Changing a minibinder against a TNase-like protein

The target is a TNase-like domain-containing protein from Hyphomicrobiales.

Target sequence: MRVEVVTSTTFRDVETKQLYRLYGVDACDANQTATFGKQTWPCGVVATAWLVNVTLNRWVACTPIRQTETLKLGRCATGEIPDLAAEMLKLGHAITLPSPEDRLIPTYAQLEKDARAAYRGIWASSFQMPWTFRQQASPPNKP

Starting binder sequence: MGRMEKKFKKKFIKHLKKYTEEERIVVLRIMFTTAKVSKGKVTEKDKELLRSIFGGIVSEKIIEETFAQN

A model of the two together, with the target as the first chain:
């Protein structure tokens, strides 16, 4: 499929309009920032920019793991990146989720551990967990 | 597809202008390191993209110093 990126972990099939989410990971929300020393930087916008750049003009293939009425959670690939979620973890632009049903791919935990040990991406910074940020910063009109 | 890339890039640059130059330098370094980790080195195509984003909103000296770390 060809895709339009919606968030740092979600995109839509441009033909069917089906919404997809990367399985097993979370990332900074659209308005979320991280702090490096005294400087803030937009970790959500940066992660989104990465996903746009690697999916642009590329065929994206997803293997579904779980779905709801409106959302498919899957492992997604391009010809150059065999697992988009795994690459985000490796680069420090995503984190693993805590619940057991979200941890069915054990290599994801190791990729996160490696990225954290190497201070990659958000791991070079102070940041809130994305789910904590969303609970505190969920205004009614958030796009 | 290039229209979509250009449209997103404009929005991204507009968003970065809300931050200080020092904060934009943090973003530049993170994106540079991301490309280096992904590919083993930052390619000339990656440098062209970063120049197109950060040119005019981060000093050219800082951009070239960042690339010298390749």
């Amino acid at each position: 499929m060809r895709v339009e990126v919606v968030t740092s972990t979600t995109f839509r099939d441009v033909e069917t309009k089906q919404l997809y989410r990367l399985y097993g990971v979370d990332a900074c929300d659209a308005n979320q920032t991280a702090t490096f020393g005294k400087q803030t930087w937009p970790c959500g916008v940066v992660a989104t920019a990465w996903l746009v750049n690697v999916t642009l003009n590329r065929w994206v293939a997803c293997t579904p793991i779980r779905q709801t009425e409106t959302l498919k959670l899957g492992r997604c690939a391009t010809g150059e990146i065999p697992d988009l979620a795994a690459e985000m973890l490796k680069l420090g632009h995503a984190i693993t989720l805590p619940s057991p049903e979200d941890r069915l791919i054990p290599t994801y935990a190791q990729l996160e551990k490696d990225a954290r040990a190497a201070y990659r991406g958000i791991w070079a910074s102070s940041f809130q967990m994305p789910w904590t940020f969303r609970q505190q910063a969920s205004p009614p009109n958030k796009p | 597809m290039g229209r979509m890339e250009k449209k997103f890039k404009k929005k991204f640059i507009k968003h970065l202008k809300k931050y200080t130059e020092e904060e934009r330098i943090v973003v530049l370094r993170i994106m540079f390191t991301t490309a280096k980790v992904s590919k083993g080195k930052v390619t000339e195509k990656d440098k062209e993209l970063l120049r197109s984003i950060f040119g005019g909103i981060v000093s050219e000296k800082i951009i070239e110093e960042t690339f010298a770390q390749n």

Every structure and outcome here is a computed prediction, and none comes from a binding experiment.

Problem: The starting binder is the first working design. Trial 1 changes its Tyr19 to Met, in a loop resting on target Pro42. Is the variant predicted to be at least as good?

Solution: No, it falls far short. Met19 keeps target Pro42 and adds Trp41, but binder Phe12 loses target Ala49. A rigid ring may seat this loop better than a flexible chain does.

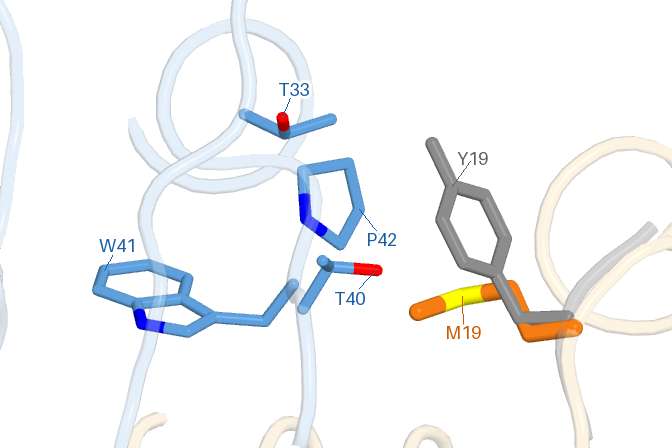
Binder Tyr19 (gray) to Met (orange), with target Thr33, Thr40, Trp41 and Pro42 in blue. Dashes in these pictures mark polar contacts in a single prediction; the text follows the consensus of the predictions, so the two can differ.

Problem: Trial 2 changes binder Glu22 to Leu in helix 2, where the glutamate grazes target Gln39. Is tighter binding expected?

Solution: No, predicted binding is much weaker, and the variant cannot be placed reliably. Leucine may be a poor neighbor for the polar glutamine.

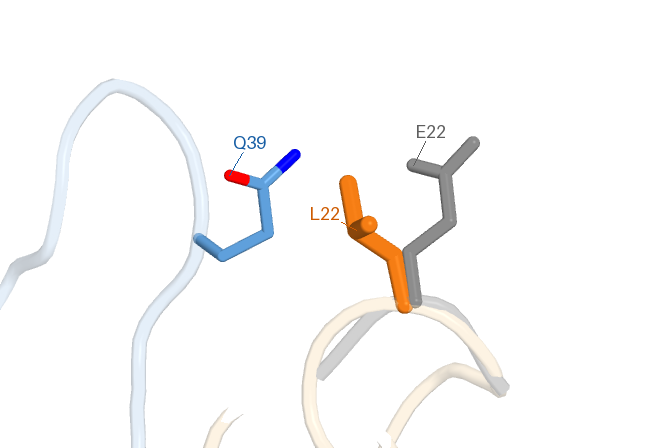
Binder Glu22 to Leu, overlaid on the earlier pose, beside target Gln39.

Problem: Trial 3 changes binder Met1 to Gln and His15 to Met. The terminal Met1 brushes target Asn57, while His15, in helix 1, lies against target Pro42 and Val45. Does predicted binding go up, go down or stay flat?

Solution: Down. Gln1 makes no lasting contact, and Met15 keeps the histidine's partners. These contacts do not reveal which change is responsible.

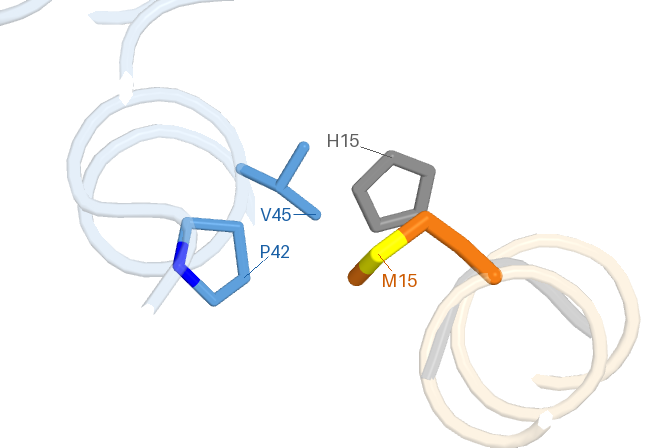
Binder His15 to Met, with target Pro42 and Val45.

Problem: Trial 4 changes binder Met1 to Leu and, in helix 3, Leu49 to Thr. The old residues only skim target Asn57 and Asn53, respectively. Is the variant expected to measure up to the working design?

Solution: No, it does far worse, and its placement is uncertain. Losing Leu49 might loosen the binder's own packing, but the two changes cannot be separated.

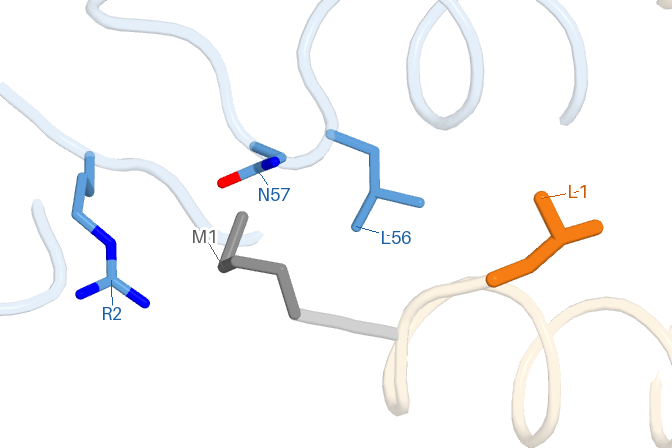
Binder Met1 to Leu, overlaid on the earlier pose, with target Arg2, Leu56 and Asn57.

Problem: Trial 5 changes binder Thr34 to Glu. This helix 2 threonine touches target Leu91 and hydrogen-bonds to target His93. Is the variant predicted to bind more tightly?

Solution: No, far less tightly, and no dependable complex emerges. Glutamate may be too long for this site.

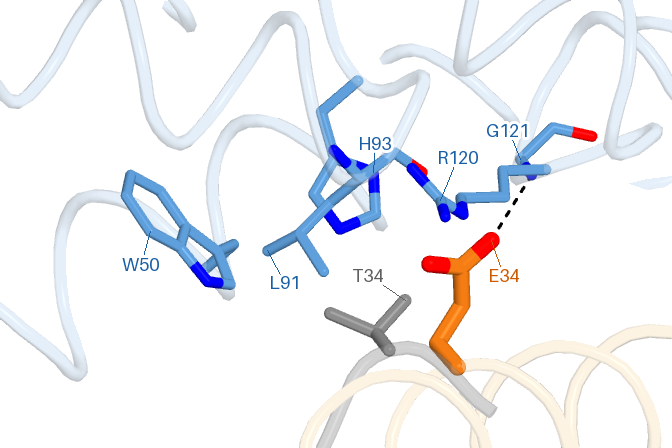
Binder Thr34 to Glu, with target Trp50, Leu91, His93 and Arg120.

Problem: Trial 6 changes binder Phe12 to Ser in helix 1, where the ring covers target Val45 and Ala49. Is modelled binding up, down or flat?

Solution: Sharply down, with no trustworthy bound structure. Small, polar serine probably leaves this hydrophobic patch uncovered.

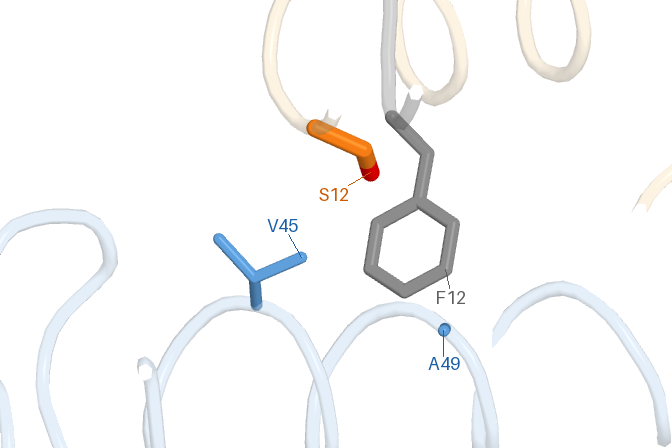
Binder Phe12 to Ser, with target Val45 and Ala49.

Problem: Trial 7, still working from the starting binder, changes its His15 to Glu, at the contact with target Pro42 and Val45. Is the variant predicted to be at least as good?

Solution: Yes, and far better, so Glu15 enters the working design. It keeps only target Val45. Binder Val37 gains target Lys90, while binder Phe8 loses target Thr48 and binder Glu23 loses its hydrogen bond to the side chain of target Thr40. These shifts do not readily explain the gain.

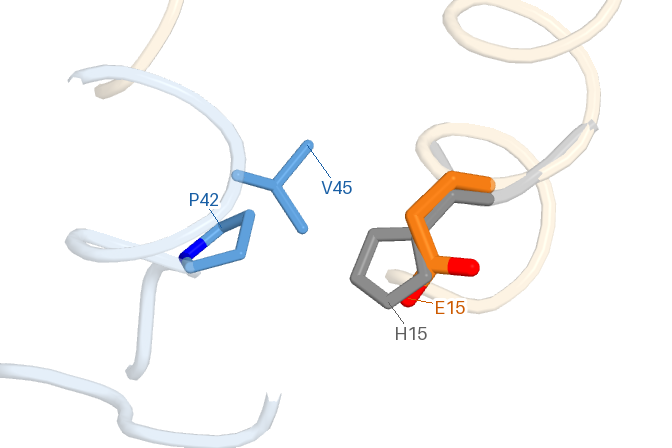
Binder His15 to Glu, with target Pro42 and Val45.

Problem: Trial 8 changes binder Thr34 to Trp, where threonine meets target Leu91 and bonds to His93. Is the variant expected to bind more tightly than the new working design?

Solution: No, much less tightly, and its position on the target is unresolved. The bulky indole probably cannot fit where threonine does.

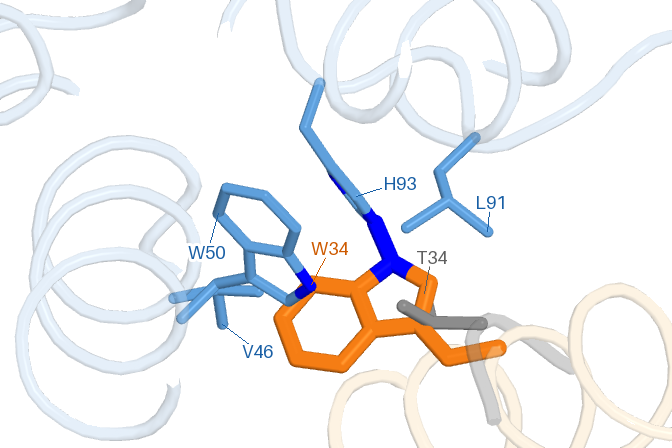
Binder Thr34 to Trp, with target Val46, Trp50, Leu91 and His93.

Problem: Trial 9 changes binder Glu22 to Phe and Ile30 to Leu, both in helix 2. In the working design, Glu22 hydrogen-bonds to target Gln39 and Ile30 leans on target Trp41. Is predicted binding up, down or flat?

Solution: Far down, with no reliable contacts to inspect. Phenylalanine cannot make that hydrogen bond, and leucine's different branching may fit the tryptophan poorly. Either could contribute.

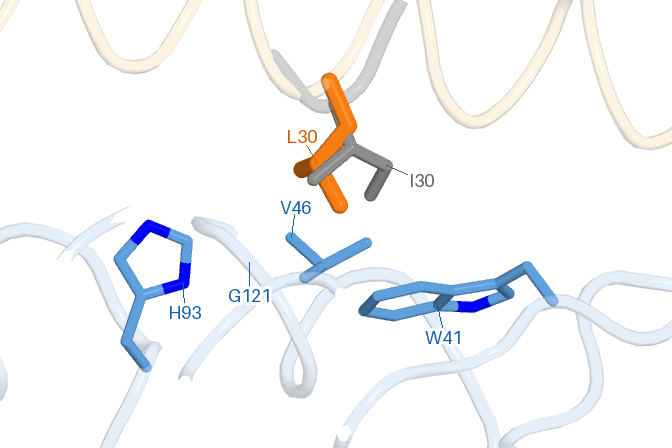
Binder Ile30 to Leu, with target Trp41, Val46, His93 and Gly121.

Problem: Trial 10 changes binder Glu15 to His and Thr33 to Asn. Glu15 touches target Val45, while Thr33, in helix 2, has no consistent target partner. Is the variant predicted to hold its own against the working design?

Solution: No, it falls far short. His15 again touches target Pro42 and Val45, binder Glu23 regains its bond to the target Thr40 side chain, and Asn33 finds no stable partner. Undoing trial 7 could account for the loss, so the effect of Asn33 is unclear.

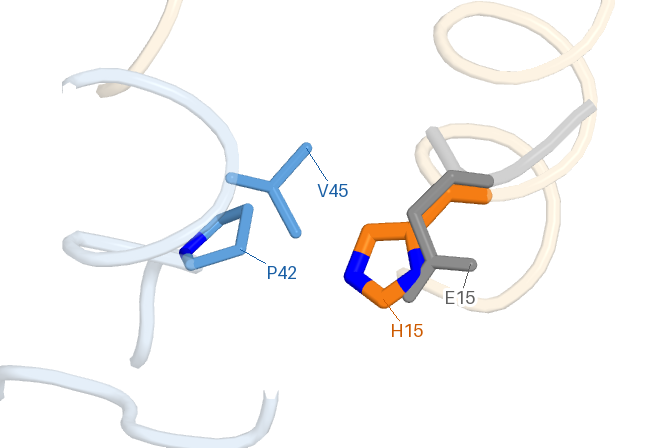
Binder Glu15 to His, with target Pro42 and Val45.

Problem: Trial 11 changes binder Arg3 to Lys and Val26 to Asn. Arg3, in the opening loop, has no persistent target contact, while Val26, in helix 2, nestles among target Phe36, Gln39 and Trp41. Is tighter binding predicted?

Solution: No, predicted binding is far weaker, and the bound arrangement is in doubt. A polar amide against aromatic rings is a plausible cause, though neither change is tested alone.

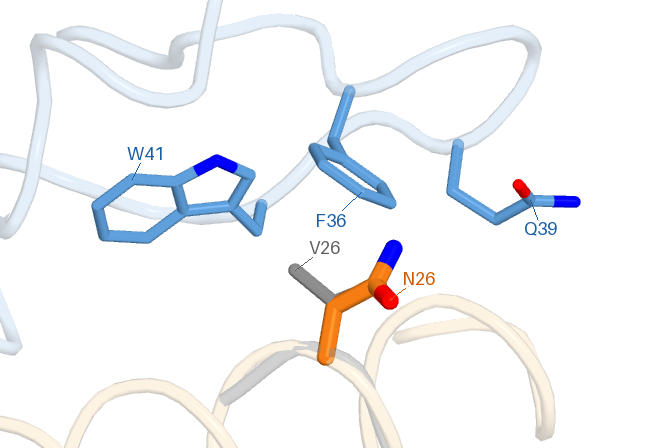
Binder Val26 to Asn, overlaid on the earlier pose, with target Phe36, Gln39 and Trp41.

Problem: Trial 12 changes binder Ser38 to Glu. This helix 2 serine hydrogen-bonds to target Glu87 and touches target Leu91. Is computed binding up, down or flat?

Solution: About flat, and the working design keeps Ser38. Glu38 retains target Leu91 and hydrogen-bonds to target Trp50, but brings its negative charge near target Glu87. Binder Val37 also loses target Lys90. The gains and costs may roughly cancel.

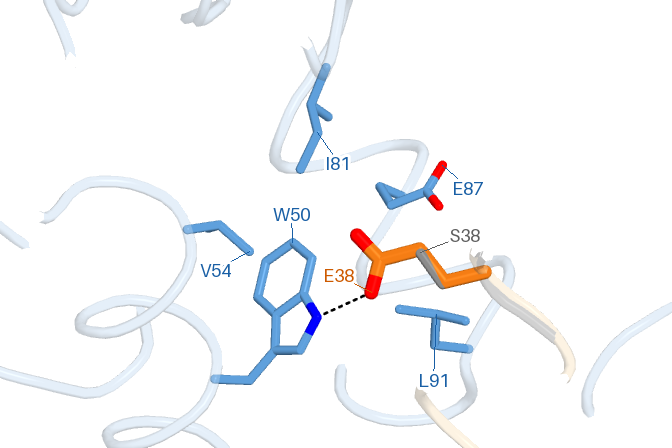
Binder Ser38 to Glu, with target Trp50, Glu87 and Leu91.

Problem: Trial 13 changes binder Phe8 to Val in helix 1, where the ring sits on target Ala49 and Val52. Is the variant expected at least to equal the working design?

Solution: No, it is far worse. Val8 touches target Val52, Asn53 and Leu56, and binder Met4 reaches target Asn53. Binder Glu23 trades the backbone of target Thr40 for its side chain, binder Thr34 loses its bond to target His93, and binder Val37 leaves target Lys90. The smaller side chain seems to let the whole binder shift.

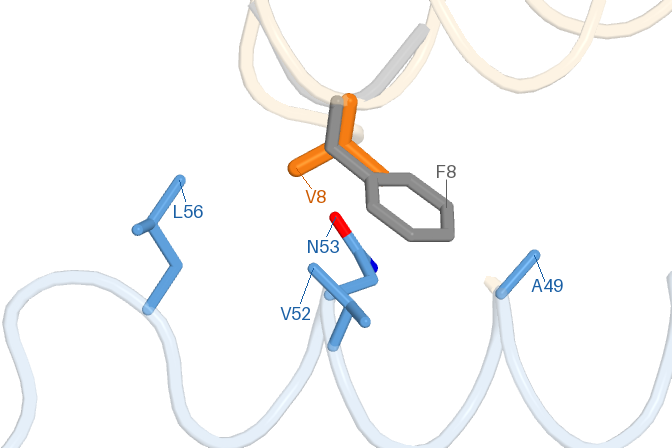
Binder Phe8 to Val, with the old binder overlaid on the new pose, beside target Ala49, Val52, Asn53 and Leu56.

Problem: Trial 14 changes binder Glu15 to His and Thr34 to Asp. Glu15 contacts target Val45, while Thr34 touches target Leu91 and bonds to His93. Is the variant predicted to bind more tightly?

Solution: Yes, more tightly, and both changes enter the working design. His15 recovers target Pro42, Asp34 keeps threonine's contacts while settling against target Trp50 and His93, and binder Tyr19 gains target Trp41. Asp34 is now the only difference from the start, so it accounts for the gain over that design. Its short side chain probably holds a hydrogen-bond acceptor beside target His93 without crowding.

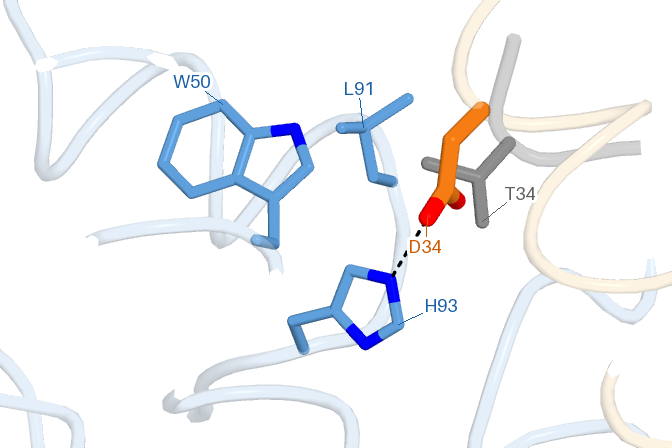
Binder Thr34 to Asp, with target Trp50, Leu91 and His93.

Problem: Trial 15 changes binder Asp34 to Phe and Val37 to Tyr in helix 2. Asp34 engages target Trp50, Leu91 and His93, and Val37 meets target Lys90, Leu91 and Arg120. Is predicted binding up, down or flat?

Solution: Steeply down, with no credible placement. The rings may overcrowd this patch, and phenylalanine cannot keep the hydrogen bond to target His93. Each change's share is unknown.

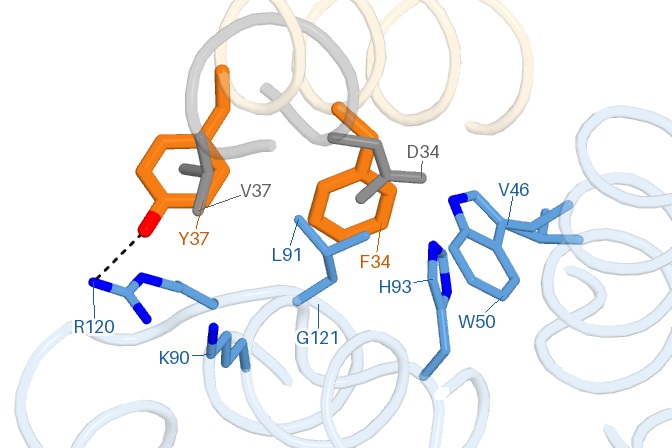
Binder Asp34 to Phe and Val37 to Tyr, with target Trp50, Lys90, Leu91, His93 and Arg120.

Problem: Trial 16 changes binder Asp34 to Ser, where aspartate lies against target Trp50 and Leu91 and bonds to His93. Is the variant predicted to be at least as good as the working design?

Solution: Yes, it roughly matches it, though Asp34 stays. Ser34 keeps target Leu91 and the bond to His93 but loses Trp50. This suggests that compactness and hydrogen bonding matter more here than charge.

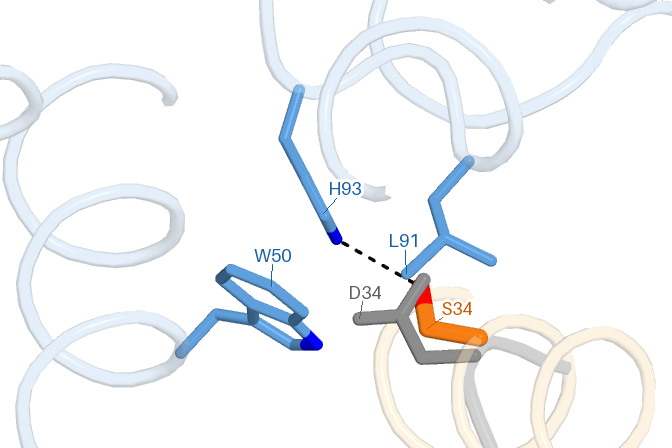
Binder Asp34 to Ser, with target Trp50, Leu91 and His93.

The best design overall comes from trial 14. Its only net change is Thr34 to Asp, and it is predicted to bind far better than the start, with a confidently modelled interface.

Final binder sequence: MGRMEKKFKKKFIKHLKKYTEEERIVVLRIMFTDAKVSKGKVTEKDKELLRSIFGGIVSEKIIEETFAQN

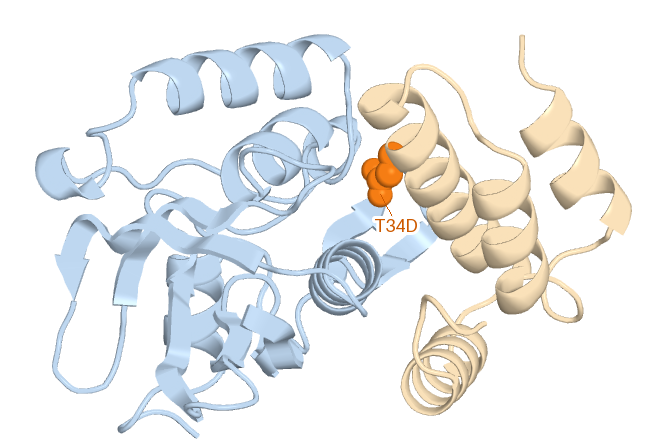
The final complex, with the target pale blue, the binder pale orange and the side chain from Thr34 to Asp as orange spheres.

The predictions favor a short polar residue at binder position 34 that hydrogen-bonds to target His93. Asp and Ser do best, while Glu and Trp fare badly. They also favor aromatic rings at binder positions 8, 12 and 19, along the largely hydrophobic target surface from Trp41 to Val52. At binder position 15, Glu beats His alongside Thr34, but it is untested with Asp34.

On binder helix 2, the favored designs keep polar Glu22 near target Gln39 and Glu23 bonded to the backbone of target Thr40. They also keep the binder's branched hydrophobic Val26 and Ile30 against target Trp41, and its Val37 against target Leu91, though the evidence for these three comes only from paired changes. Binder position 38 accepts Ser or Glu. The predictions argue against shrinking the aromatic contacts, making position 22 hydrophobic or adding bulk beside target His93.